# Reading a nanobody's interface with a TfoX domain protein

The starting design is a 122-residue nanobody that sits against a mostly helical face of its target, a bacterial TfoX N-terminal domain-containing protein.

Starting nanobody: QVQLQESGGGLVQAGGSLRLSCAASGSTFSLKVMGWYRQAPGKEREFVATIGVKGRTNYADSVKGRFTISRDNAKNTVYLQMNSLKPEDTAVYYCAVVDVLLLRFGRSARYWGQGTQVTVSS

Target: MTPKYKGPSEALAAYDAALMTVIGEEHKGAANPYSSLNGNMFSFLGKEGELALRLGKAEREDFIAAFDSHLAVSYDTVMKEYVAVPDEMLLNQPDETARWLQASYDYAKTLKPKPTKRAKPTK

Predicted structure:
């Protein structure tokens, strides 16, 4: 049995479409879709299809104020650098979603690379 | 894919009031951050006010306490109430859909209206 994402399929499809636009790849992870650059996660899709984007402080504050958003929560933990993307943006504004995902990716480029905690064997 | 139409401009004496309206087309108006900008003769277009999707507002320092931005999502309309007008407020006023990523750089609109002239006489 392989754990799988069990949230709304249209949210996953919208997330993958934005990822294809920004980085040319679909999400990582099975049960918990996410994206990373150099070992730093920069976006993820919550279990109910809520997109979270890691942003620098200025962009994070601007996003929250403009869209009446908040810091994302995952498994009851506040994700201090992540904003919760409104579902209507994710589902109905693909260009806006891609622009903010690009900003998230650009922030990730400024972070120090992290080694992965476990290297997966190459077959 | 968004069309914006401003109205309500005109000639007003210093100290007077004027209310601008901006009608927007499109089914996603309630999802847009809206703003007012202005351009005086010989000057660059400048920020005046913005209103977020749930009504949070921001103002340029030069208009704080005198201007009020508001929105009516049922009518797809954004307003600018301008009180205590000064000759320095004379400009063409533009309604805009705001690009939030560029707010801090002063180039913060994705779509512009045609503009409405406001002239404040002394």

Numbering is sequential along each chain and follows no antibody scheme. The binder's CDR1 touches target A66, F67, E88 and Q93, while CDR2 lies along target A65 to D68. CDR3 sets nonpolar side chains against target W100 and forms salt bridges with target D62, E96 and R99.

All structures and outcomes here come from a model's predictions, and none is measured. Each trial makes one replacement in the best design so far, called the reference.

## CDR3 against the helices

Binder R104 lies against target A58 and D62, forming a salt bridge with the latter. What does R104K do?

Result: The variant ranks worse, and the model cannot place it reliably. Lysine keeps the positive charge, so arginine's longer reach or its broad hydrogen-bonding tip may matter here.

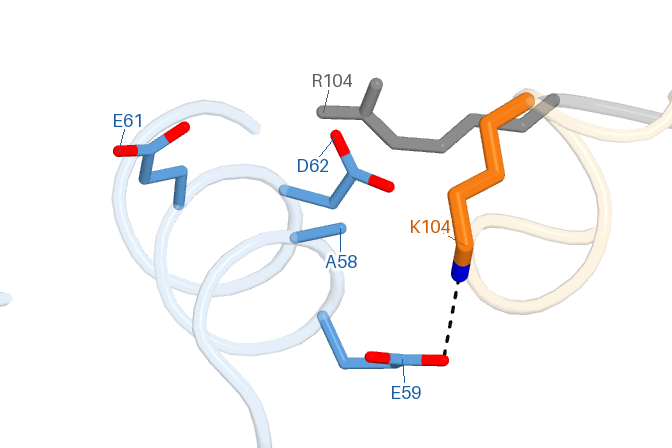
R104K near target A58, E59, E61 and D62, with the old side chain in gray, the new one in orange and target residues in blue. Throughout, dashed lines are the polar contacts of just the one model drawn; the text counts only contacts that most of the models share.

Binder L101 rests on target R99 and W100. How does the design fare with an aromatic ring there, through L101F?

Result: By the model, it is less likely to bind. No dependable pose emerges, though a rigid ring plausibly fits this spot less well than leucine.

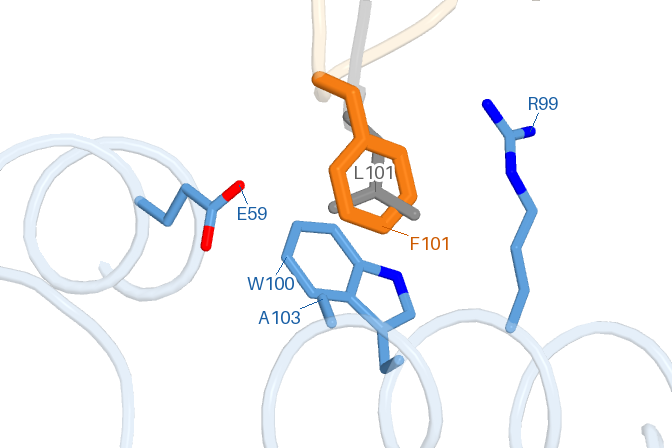
L101F with target E59, R99, W100 and A103.

Binder D99 forms a salt bridge with target R99. What follows from D99T?

Result: This design ranks far worse, and its position on the target is uncertain. Threonine is neutral, so losing the charge pair is the likely cause. The starting design remains the reference.

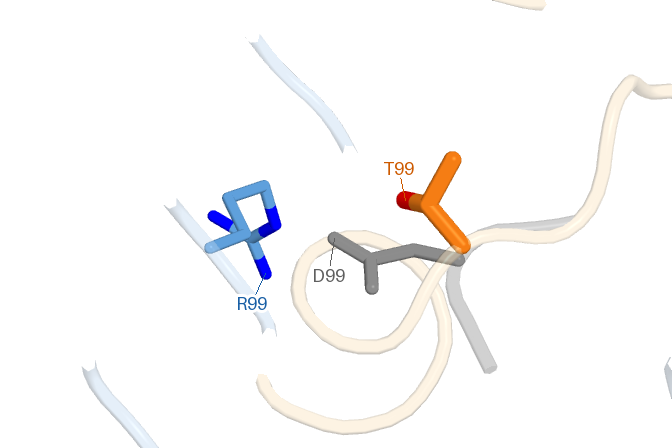
D99T laid onto the earlier design's pose, beside target R99.

## CDR2 and CDR3 around target A66 and W100

Binder G52 only grazes target A66. What happens when G52N gives it a side chain?

Result: The design ranks far better and becomes the reference. N52 rests on target A66 and hydrogen-bonds to the backbone of target A65. Elsewhere, binder T28 gains a hydrogen bond to target Q93, and binder R56 loses contact with A65. The new amide probably anchors CDR2 by using a backbone group that glycine left free.

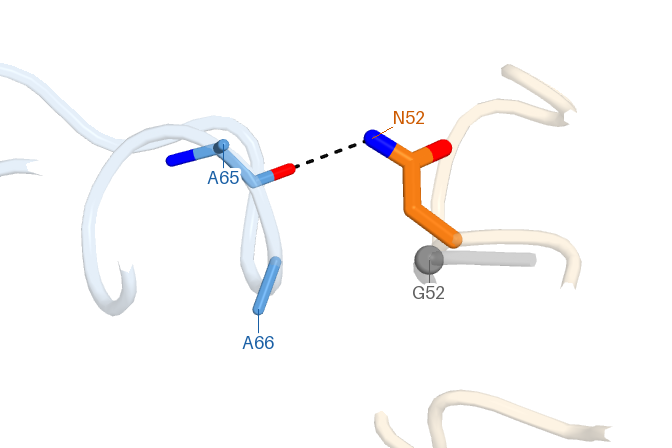
G52N beside target A65 and A66.

Binder V100 nestles among target D62, A66, F67 and W100. What is the effect of V100L, which adds one carbon?

Result: Binding becomes far less likely by the model, which settles on no clear arrangement. Valine may already fill the space beside the aromatic rings, leaving no room for a longer side chain.

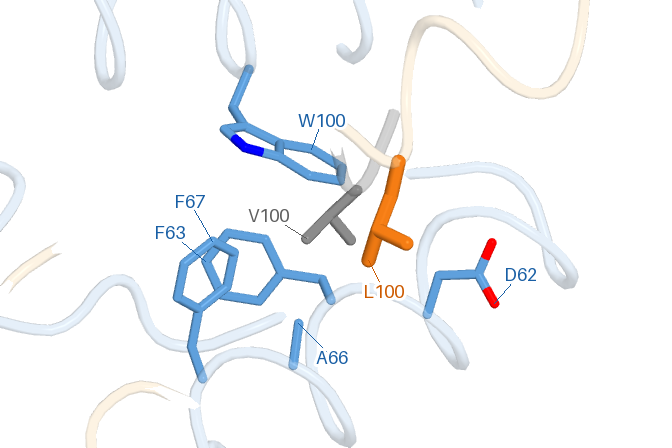
V100L among target D62, F63, A66, F67 and W100.

Binder L101 still touches target R99 and W100. How does L101F fare with binder N52 in place?

Result: It ranks far worse than the reference, again without a trustworthy pose. The gain in CDR2 apparently does not make the ring any easier to accommodate.

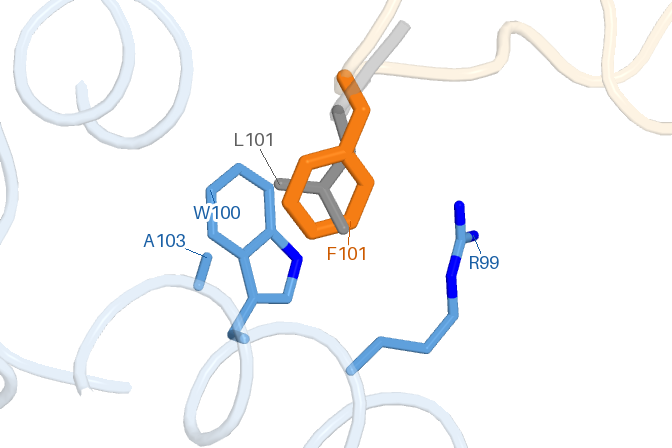
L101F beside target R99, W100 and A103.

Binder F105 has no consistent contact with the target. Does F105L make a difference?

Result: The variant ranks better, and L105 is carried forward. The leucine also makes no lasting contact, but binder L101 now reaches target A103. A smaller residue at 105 may help indirectly, by letting CDR3 settle differently.

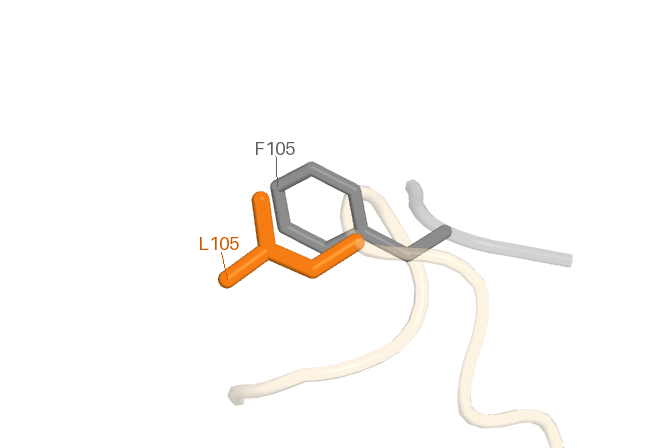
F105L, with no target residue close enough to be drawn.

Binder V53 makes a backbone-to-backbone hydrogen bond with target A66 and leans on target F67. What comes of V53I?

Result: The model finds this design far less likely to bind. Both interactions persist, so the contacts do not explain the drop. The extra carbon might strain a close fit.

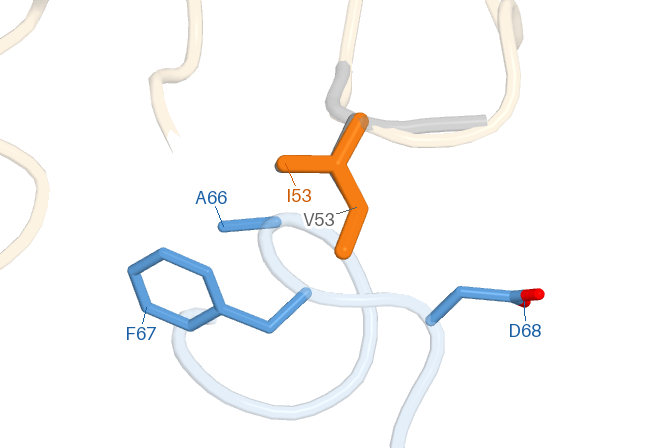
V53I with target A66, F67 and D68.

Threonine is close to valine in size and shape. What does V53T do at the same spot, beside target A66 and F67?

Result: It too ranks far worse. The backbone bond and the F67 contact remain, while binder L101 loses touch with target A103. A hydroxyl probably suits the aromatic neighbor less well than a methyl. Together, the two replacements suggest that both size and nonpolar character matter at 53.

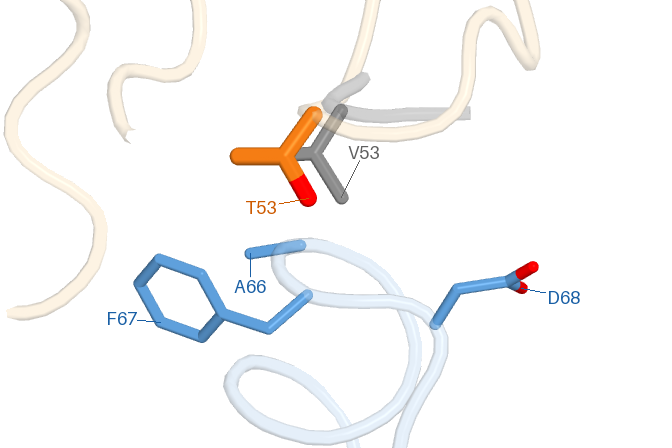
V53T with target A66, F67 and D68.

In the reference, binder L101 contacts target R99, W100 and A103. How does the polar replacement L101Q compare?

Result: Its ranking is far worse. Q101 hydrogen-bonds to target R99, including its backbone, and still lies against R99 and W100, but no longer reaches A103. The new bonds may not repay the cost of taking an amide out of water and giving up leucine's nonpolar surface.

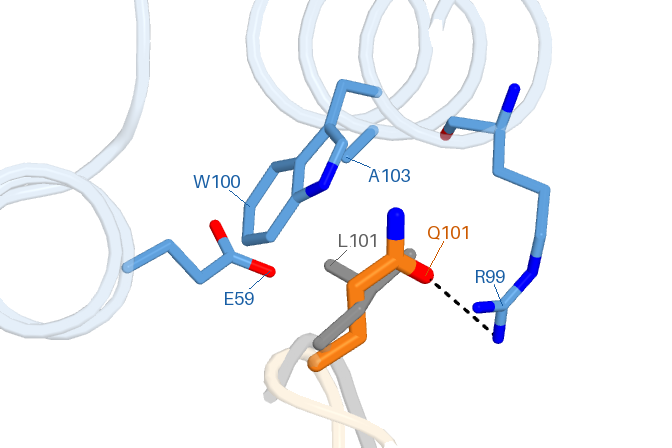
L101Q among target E59, R99, W100 and A103.

Binder N52 bonds to the backbone of target A65 and touches target A66. What happens with the nonpolar N52V?

Result: The design is far less likely to bind, by the model. V52 keeps the A66 contact but loses the hydrogen bond. The contacts of binder T28 with target Q93 and binder L101 with target A103 also disappear. Since glycine and valine both trail asparagine, its amide seems to offer something that bulk alone does not.

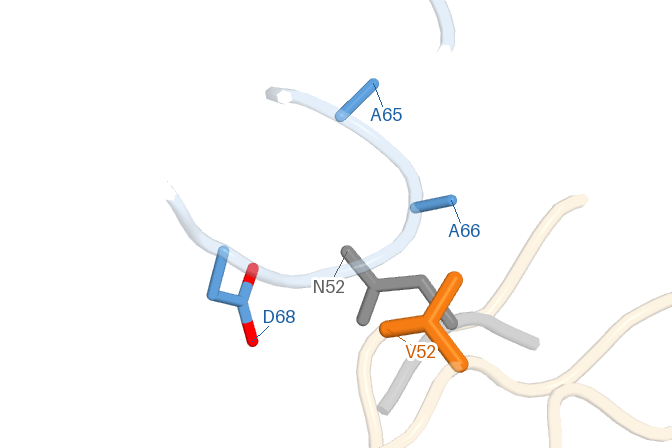
N52V near target A65, A66 and D68.

## CDR3 and CDR1 along target Q93 to A103

Binder L101 lies against the positively charged target R99, as well as target W100 and A103. What does a negative charge do here, through L101E?

Result: The variant ranks far worse and has no well-defined pose. Partly burying a carboxylate probably costs more than attraction to R99 returns. As with glutamine, the outcome points to a preference for a nonpolar side chain.

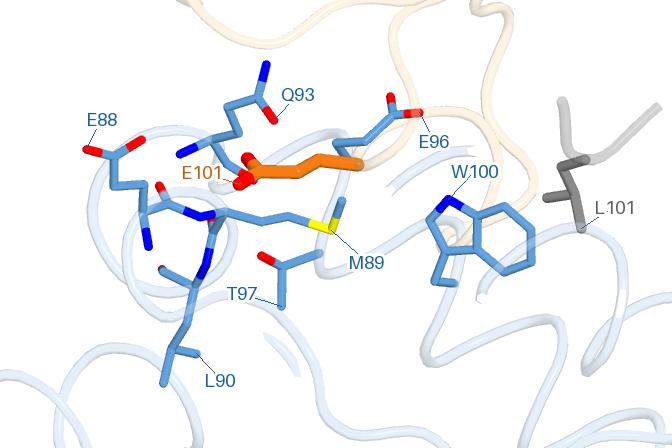
L101E laid onto the earlier design's pose, with target residues including Q93, E96, T97 and W100.

Binder R110 forms a salt bridge with target E96 while touching target R99, which shares its charge. How does R110Y fare?

Result: It ranks worse. Y110 contacts and hydrogen-bonds to both target residues, and binder R56 gains a salt bridge with target D68. The lost charge pair with E96 seems to outweigh these additions and the relief from repulsion.

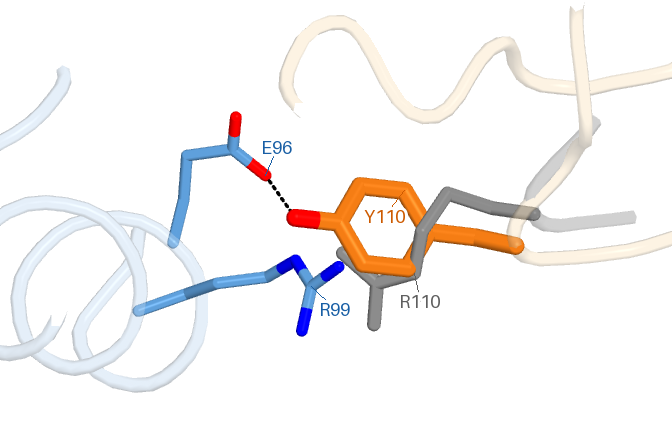
R110Y beside target E96 and R99.

In CDR1, binder K32 just brushes target Q93. What is the effect of K32Y?

Result: The model rates the design more likely to bind, and it becomes the reference. Y32 touches Q93 just as lightly, so direct contacts offer no explanation. An effect on loop shape or overall charge is possible.

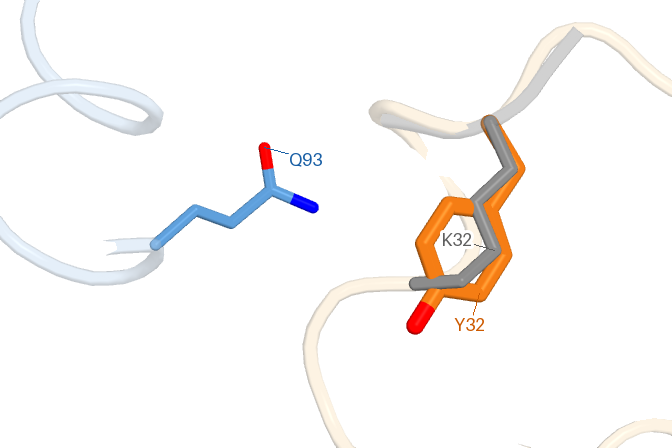
K32Y near target Q93.

Binder D99 still has its salt bridge with target R99. What happens when D99Y puts an aromatic ring there?

Result: This variant ranks far worse, and the model is unsure where it sits. Small threonine and large tyrosine both fall well short of aspartate, which suggests that the negative charge is what counts.

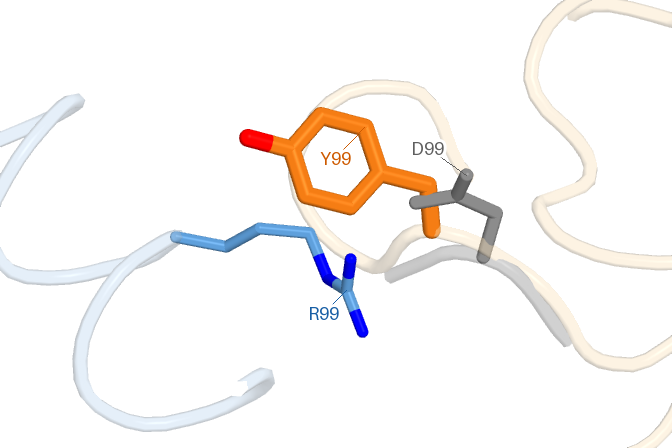
D99Y beside target R99.

## The whole interface

The best design overall is G52N/F105L/K32Y. It ranks far better than the start, and its interface is predicted with confidence.

Final nanobody: QVQLQESGGGLVQAGGSLRLSCAASGSTFSLYVMGWYRQAPGKEREFVATINVKGRTNYADSVKGRFTISRDNAKNTVYLQMNSLKPEDTAVYYCAVVDVLLLRLGRSARYWGQGTQVTVSS

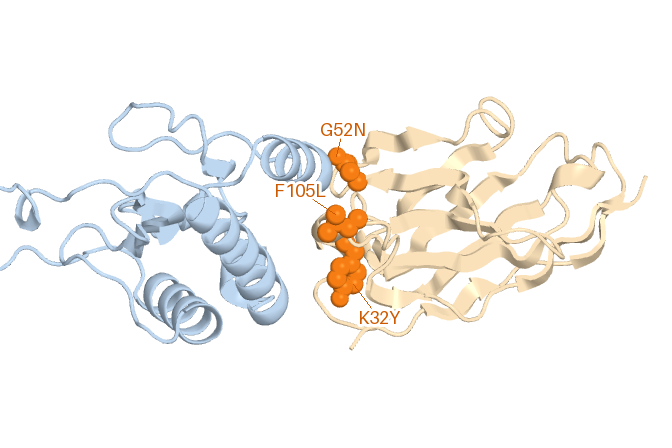
The final complex, with the target in pale blue, the binder in pale orange and the side chains of G52N/F105L/K32Y as orange spheres.

The predictions favor a closely fitted nonpolar center: binder V53 on target F67, binder V100 among target A66, F67 and W100, and binder L101 on target R99 and W100. Beside it, they favor asparagine at binder 52, where the amide can bond to the backbone of target A65.

Around that center they favor complementary charges, pairing binder D99 with target R99, binder R104 with target D62, and binder R110 with target E96. The final model also joins binder R56 to target D68 and binder T28 to target Q93, although neither binder position is tested directly. Tyrosine at binder 32 and leucine at binder 105 are preferred despite making little or no contact.

For predicted binding, avoid larger side chains at binder 53, 100 and 101, polar ones at 53 and 101, and loss of the amide at 52. The predictions also argue against removing the charge at binder 99 or 110, or exchanging arginine for lysine at 104.